User: The target is a dirigent protein from Chloridoideae.

Target sequence: MHLYLNQVASGTNPNPNQLVLLRPSDGLLGVTAVNDWSITTLPGANNKAVAKAQGLHMKASQTSNNWYLSFNIQFQDASFAGSTLNVMGIFPDNGEWSIIGGTGAFSMAQGIIKHNIIQDSDVQRIYELNIHAFCTNMTSGWVSNYETTCVD

Starting minibinder: MSDDPDKMTDDEFREWLAEQILPILDRQAAQFEASGSREPMTANLNAITTRGTYKVQAVFQRLN

In silico complex, binder last:
């Protein structure tokens, strides 16, 4: 899957999709934010969301600019509506996130998300997401036609 | 070479795809052996990538 994640900071934007909950006085270890980032088929938060990245990110290092992140990609599109990919990773630019699980159509999922910043401003940051997901099950009998995995 | 499947040649991508799939099939073969099943069992694997979606099916069966 090739999608776009749209991070909208508060500032002057009337519709931010993240909130800082905790900010230690030195702005270092323990800075904590929650996110409800839109995921779209074209870049930009003005496009219809096909999914949401809902979770948290926090500074988890005393010495480096590393963010621990954990969120669910909850799909809203009719094909995968209500199904999730569970994502965990570190938040440096142009990195990789791990798919550690999923639900619904993505049950037992594993894989990787390659992410790259394609637009960065004081108000909005846009990530290109290249999603590689592997879903599996095992059932009794010969090959059958059923949709219990991460396909449409 | 990078572990980035989106920057690979076609041959590198096929090797990378196989490297993702084979360990999963090995676990499924082990699950079949441990089950003691007298019936065939079908392993279903779906790979969603930026280069396409692949469905891999393997049937495990005891012949004796």
């Amino acid at each position: 899957m090739h999608l776009y994640l749209n991070q909208v900071a508060s500032g002057t934007n009337p519709n931010p999709n993240q909130l800082v909950l905790l900010r230690p006085s030195d702005g270092l270890l323990g800075v904590t934010a929650v996110n409800d980032w839109s995921i779209t088929t074209l870049p930009g938060a003005n496009n219809k969301a096909v999914a949401k990245a809902q979770g948290l990110h926090m500074k988890a290092s005393q010495t480096s600019n590393n963010w621990y992140l954990s969120f669910n990609i909850q799909f809203q599109d009719a094909s995968f509506a209500g199904s999730t990919l569970n994502v965990m990773g570190i938040f440096p630019d142009n990195g990789e996130w791990s798919i550690i699980g999923g639900t619904g159509a993505f049950s037992m999922a594993q894989g990787i998300i390659k992410h790259n910043i394609i637009q960065d401003s004081d108000v909005q940051r846009i990530y290109e997401l290249n999603i590689h997901a592997f879903c599996t099950n095992m059932t009794s009998g010969w090959v059958s036609n059923y949709e219990t995995t991460c396909v449409d | 070479m990078s572990d980035d499947p989106d920057k690979m040649t076609d041959d590198e991508f096929r090797e990378w795809l196989a490297e993702q799939i084979l360990p999963i099939l090995d676990r499924q073969a082990a699950q079949f052996e441990a089950s003691g099943s007298r019936e065939p069992m079908t392993a279903n694997l779906n790979a969603i990538t930026t280069r396409g979606t692949y469905k891999v099916q393997a049937v495990f069966q005891r012949l004796n």

Model: Every structure and binding outcome here is a prediction, with no measurement behind it.

User: Is binding tighter or looser after the binder swap W16Y?

Model: Looser, by prediction. Trp16, in the binder's helix, lies against the target's Ile112, His132 and Phe134. Tyrosine's smaller ring may cover that patch less well, though this candidate cannot be placed reliably. The start remains the working design.

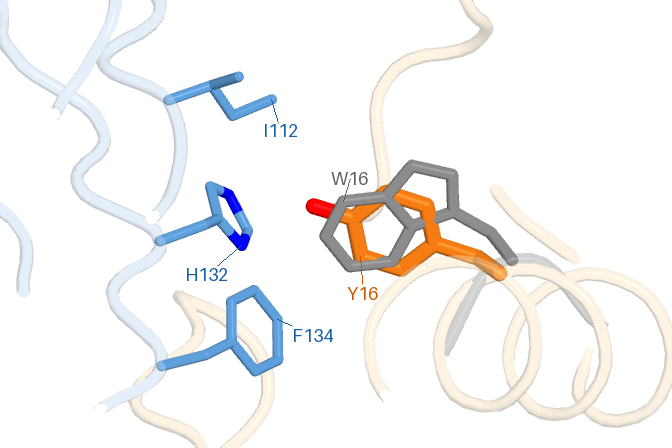
W16Y, with the old side chain gray, the new one orange, and target Ile112, His132 and Phe134 blue. Only one of the repeated predictions is pictured each time, with dashes for its possible hydrogen bonds; a bond that most other predictions lack is treated as absent in the text.

User: Would D3W with I24V disrupt binding?

Model: Yes, predicted binding is badly disrupted. The binder's loop residue Asp3 grazes target Lys114, while its helical Ile24 rests on target Gln110 and Thr136. Added loop bulk or a shortened helix side chain could be responsible, but the new pose is uncertain.

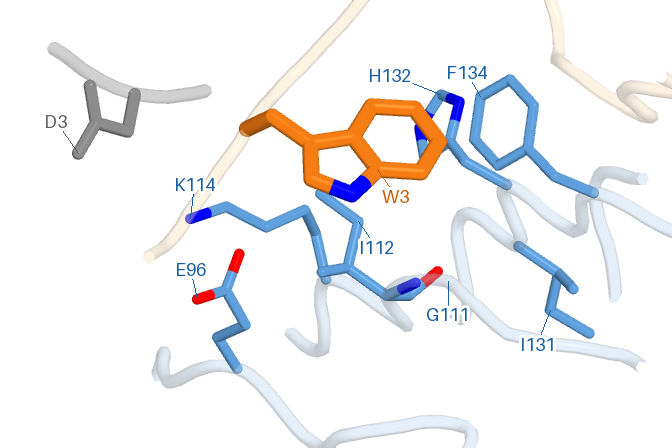
D3W overlaid on the earlier pose, near target Ile112, Lys114 and His132.

User: What do A47F and T50I do to binding?

Model: Decline, and a large predicted one. Ala47, on the binder's first strand, sits against target Phe134, and binder Thr50 meets target Asn130 and His132 from a loop. Phenylalanine may crowd the strand, while isoleucine removes a hydroxyl near polar partners. No dependable structure settles it.

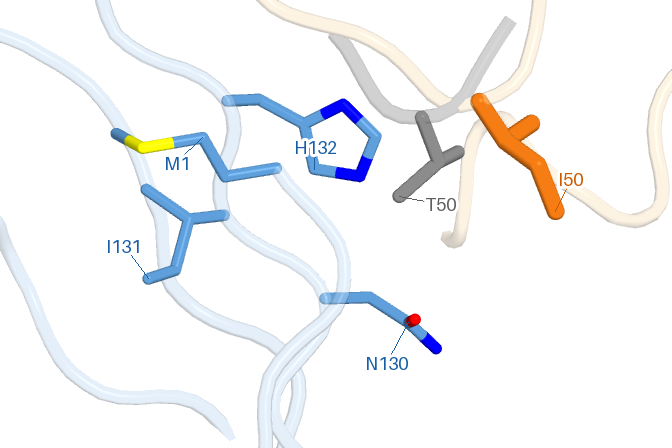
T50I overlaid on the earlier pose, near target Asn130 and His132.

User: Is binding worse or better with I48T?

Model: Worse, as modelled. Binder Ile48 pairs its backbone with target Ala133 and nestles against target Met1 and Phe106. Smaller, polar threonine probably suits those greasy neighbours less well, although its placement is unresolved.

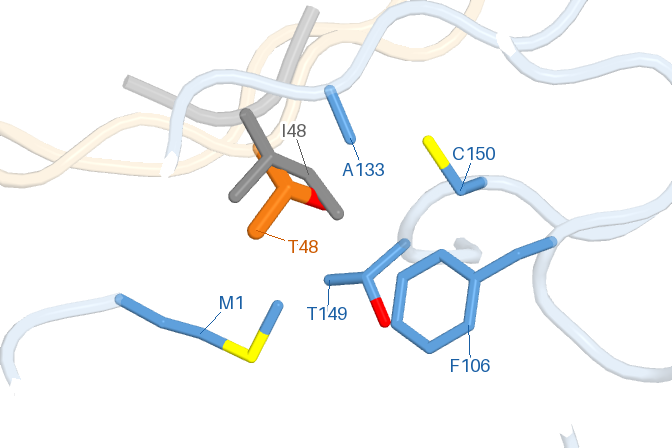
I48T beside target Met1, Phe106 and Ala133.

User: Following A43V and L45I, how does the candidate compare with the working design?

Model: It is predicted to bind worse. Both first-strand residues make only light contact: Ala43 with target Asn137 and Met138, Leu45 with target Phe134 through Thr136. Valine and isoleucine usually suit strands, and without a trustworthy new pose the contacts leave this unexplained.

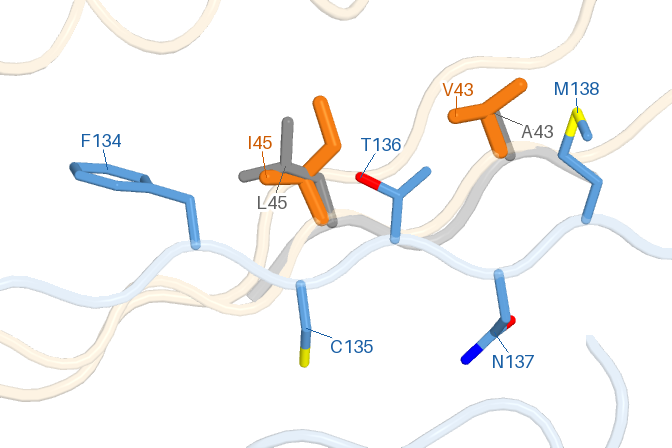
A43V and L45I along target Phe134 through Met138.

User: Tighter or looser after L17W and N46S?

Model: Much looser, the prediction says. The binder's helical Leu17 touches target Phe134, and its strand residue Asn46 pairs with the backbone of target Cys135. Serine could keep that backbone bond, so tryptophan's bulk is a plausible culprit, but neither swap is isolated and the geometry is uncertain.

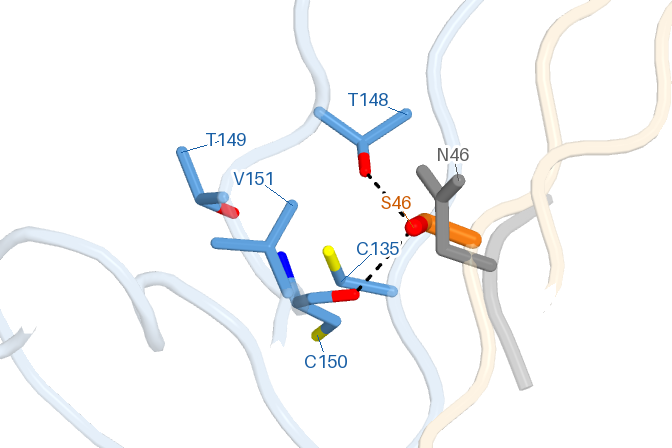
N46S near target Cys135 and Cys150.

User: Would R27L with N44D disrupt binding?

Model: Yes, binding is expected to weaken. Arg27, on the binder's helix, hydrogen-bonds to target Gln110. Binder Asn44 bonds to target Asn137 through both backbone and side chain. Neither new side chain can donate a hydrogen bond, which may matter, though the candidate's pose is unclear.

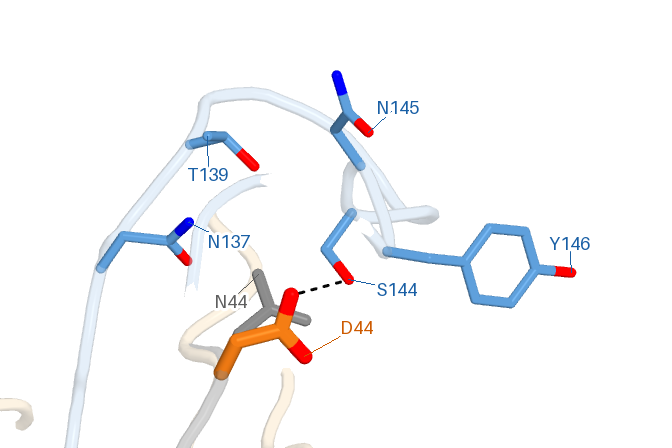
N44D near target Asn137 and Thr139.

User: Give a verdict on the effect of N46D with V59S.

Model: None, to judge by the prediction. Binder Asp46 keeps the backbone bond to target Cys135. On the second strand, Ser59 touches target Trp142 as valine does and adds a hydrogen bond to the backbone of target Val143. The binder's early loop loses contacts with target Ile112, Lys114 and Asn130, perhaps offsetting the gains. Neither swap is kept.

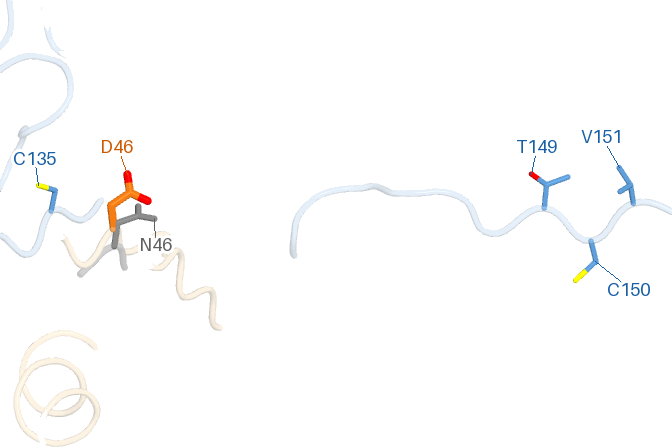
N46D near target Cys135, Thr149 and Cys150.

User: Is binding worse or better with D6H and A47L?

Model: Far worse, as computed, with no reliable pose. Binder Asp6 hydrogen-bonds from its loop to target Asn130 and His132, which histidine may not reproduce. Leucine also adds bulk where binder Ala47 meets target Phe134.

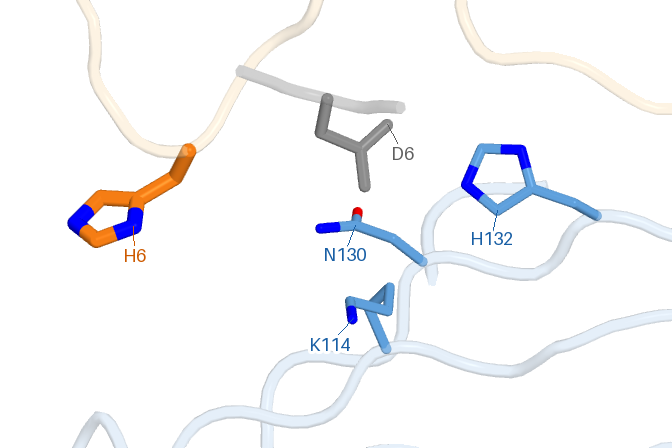
D6H overlaid on the earlier pose, near target Lys114, Asn130 and His132.

User: Following P23R and A43L, how does binding compare?

Model: It is predicted to be better. Where alanine only brushes the target, binder Leu43 settles against target Thr136 and Met138, plausibly filling spare room. Nearby, binder Met41 gains target Thr139 and Ser140, though some helix contacts go. Binder position 23 has no lasting target contact before or after, but replacing proline may steady the helix. Both swaps enter the working design.

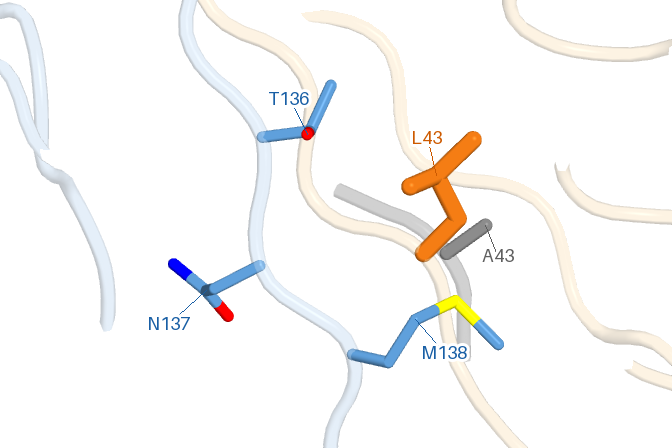
A43L beside target Thr136, Asn137 and Met138.

User: Tighter or looser after N46D and F60L?

Model: Looser in the model. Binder Asp46 keeps its contacts with target Cys135 and Cys150 and adds hydrogen bonds to the backbone of target Thr149 and Cys150. On the second strand, Leu60 skims target Met138 just as phenylalanine does. These contacts do not explain the decline.

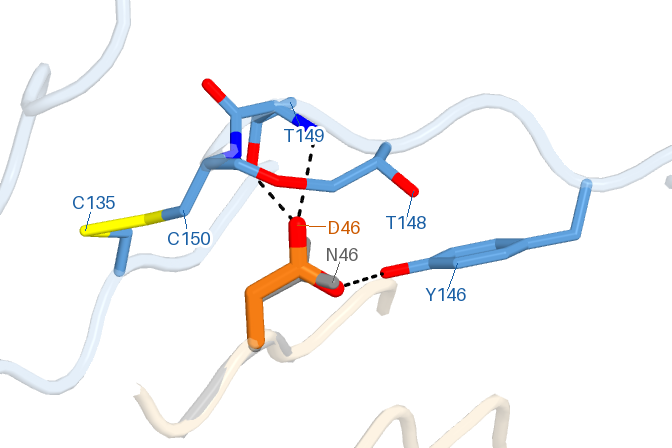
N46D with target Cys135, Tyr146, Thr149 and Cys150.

User: Would T50V with Q57N disrupt binding?

Model: Yes, predicted binding drops. Binder Val50 still meets target Asn130 and His132, but lacks threonine's hydroxyl beside these polar residues. The shorter Asn57, on the second strand, loses glutamine's faint touch on target Val143 and Ser144. Either change could contribute.

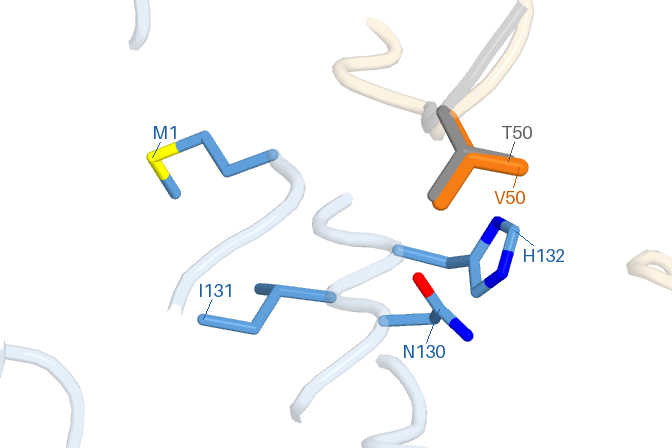
T50V beside target Asn130 and His132.

User: What comes of R27H with A47I?

Model: Decline, a steep one by prediction, with the pose left uncertain. Histidine may not reach target Gln110 as binder Arg27 does. Isoleucine again enlarges the binder's Ala47 against target Phe134, consistent with crowding there.

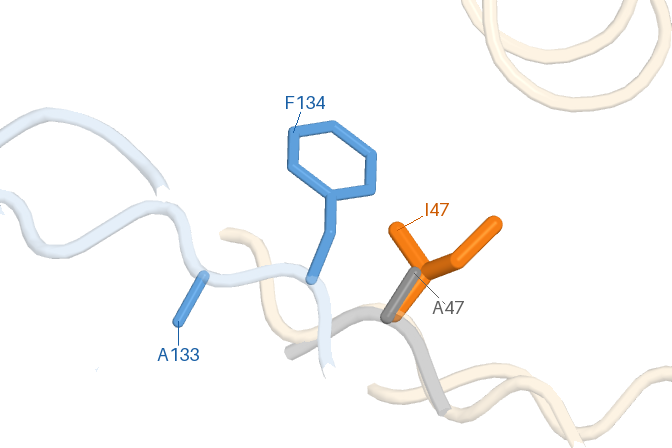
A47I beside target Ala133 and Phe134.

User: Is binding worse or better with W16V and A47T?

Model: Much worse, as modelled. Binder Trp16 covers target His132 and Phe134, and binder Ala47 meets that same phenylalanine. Valine may leave a gap while threonine crowds the strand, but there is no firm structure to check this against.

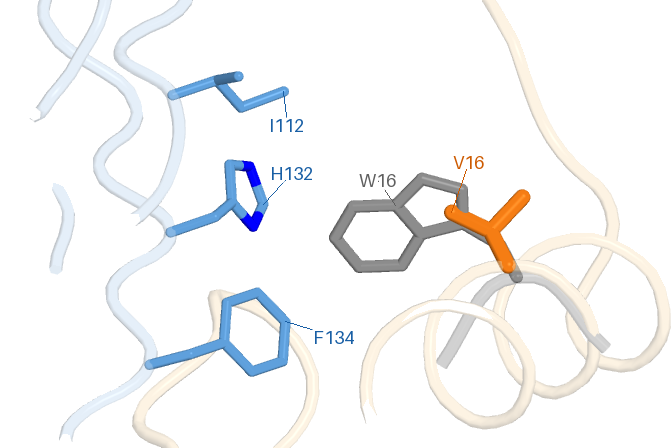
W16V overlaid on the earlier pose, near target Ile112, His132 and Phe134.

User: Following R27Q and Q28Y, how does the candidate compare?

Model: It is expected to bind better than the working design. On the binder's helix, Gln27 preserves the hydrogen bond to target Gln110, so that bond apparently needs no positive charge. Binder Tyr28 retains glutamine's contact with target Met138 while also leaning on and hydrogen-bonding to target Thr136. A ring bearing a hydroxyl seems to suit this partly greasy, partly polar patch, although binder Leu43 gives up target Met138. Both swaps are kept.

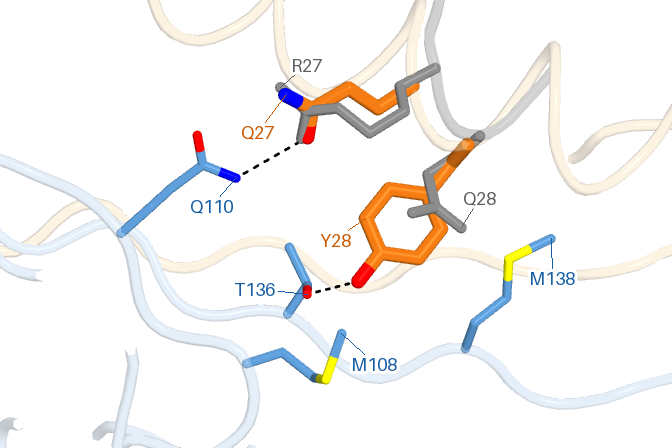
R27Q and Q28Y near target Gln110, Thr136 and Met138.

User: Tighter or looser after Q61V?

Model: Tighter, by prediction. In the working design, the loop residue Gln61 has no stable target contact, whereas Val61 rests against target Trp142. This lone swap suggests that the tryptophan ring favors a compact nonpolar partner. It carries forward.

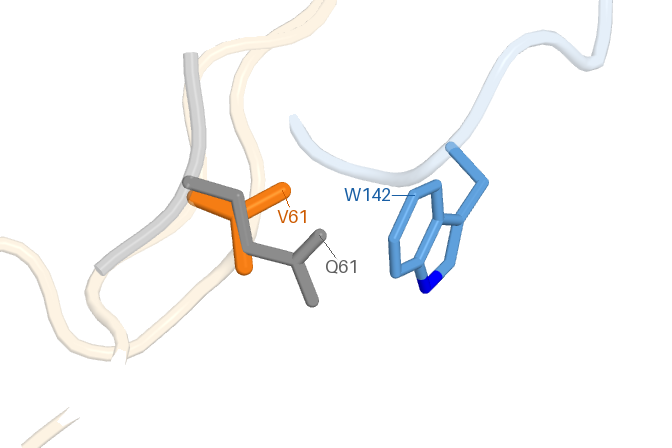
Q61V beside target Trp142.

User: Would R23E with L45Q disrupt binding?

Model: Yes, modelled binding falls sharply. Binder Arg23 now hydrogen-bonds to target Gln110 in the working design. Glutamate loses that bond, and binder Gln27 loses its own to the same partner. On the strand, Gln45 keeps leucine's contact with target Thr136 and adds a hydrogen bond, while the early loop loosens from target Ile112 and Lys114. The lost contacts or the cost of burying a polar group may outweigh the gains. Neither swap is kept.

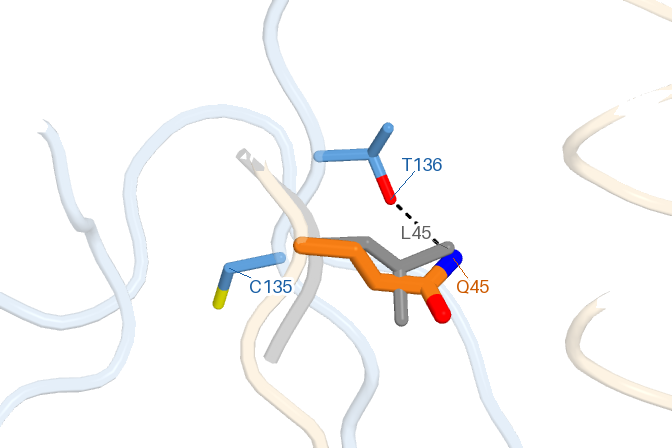
L45Q beside target Cys135 and Thr136.

User: Which design is best overall?

Model: The one carrying P23R, R27Q, Q28Y, A43L and Q61V. It is predicted to bind far better than the start, with a confidently modelled interface.

Final sequence: MSDDPDKMTDDEFREWLAEQILRILDQYAAQFEASGSREPMTLNLNAITTRGTYKVQAVFVRLN

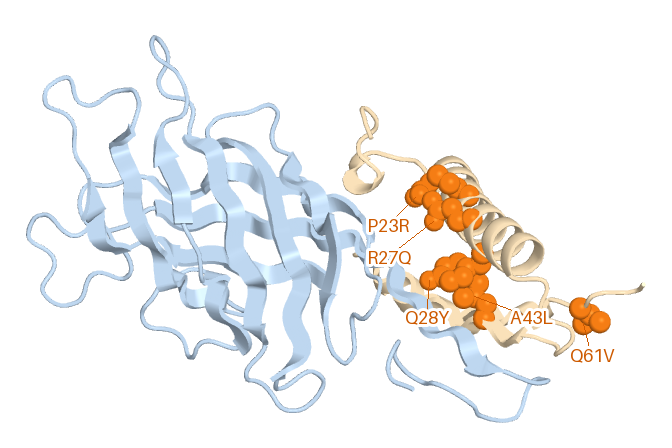
The final complex, with the target pale blue, the binder pale orange, and side chains that differ from the start as orange spheres.

User: What does this target want from a binder?

Model: The predictions favor a strand whose backbone pairs with target Ala133, Cys135, Asn137 and Thr139, here through binder Ile48, Asn46, Asn44 and Thr42. Around it they favor fitted nonpolar side chains: binder Trp16, Leu17 and small Ala47 against target Phe134, binder Ile48 against target Met1 and Phe106, and binder Val61 against target Trp142. Binder Leu43 and Tyr28 cover the target's Thr136 and Met138 patch, while hydrogen-bond donors at binder positions 23 and 27 serve target Gln110.

On the binder, they disfavor shrinking Trp16 or putting polar threonine in place of Ile48. Every candidate enlarging Ala47 fares far worse, and both making Thr50 nonpolar decline, though always alongside another swap. Glu23 with Gln45 is also best avoided, and an added hydrogen bond does not ensure better predicted binding.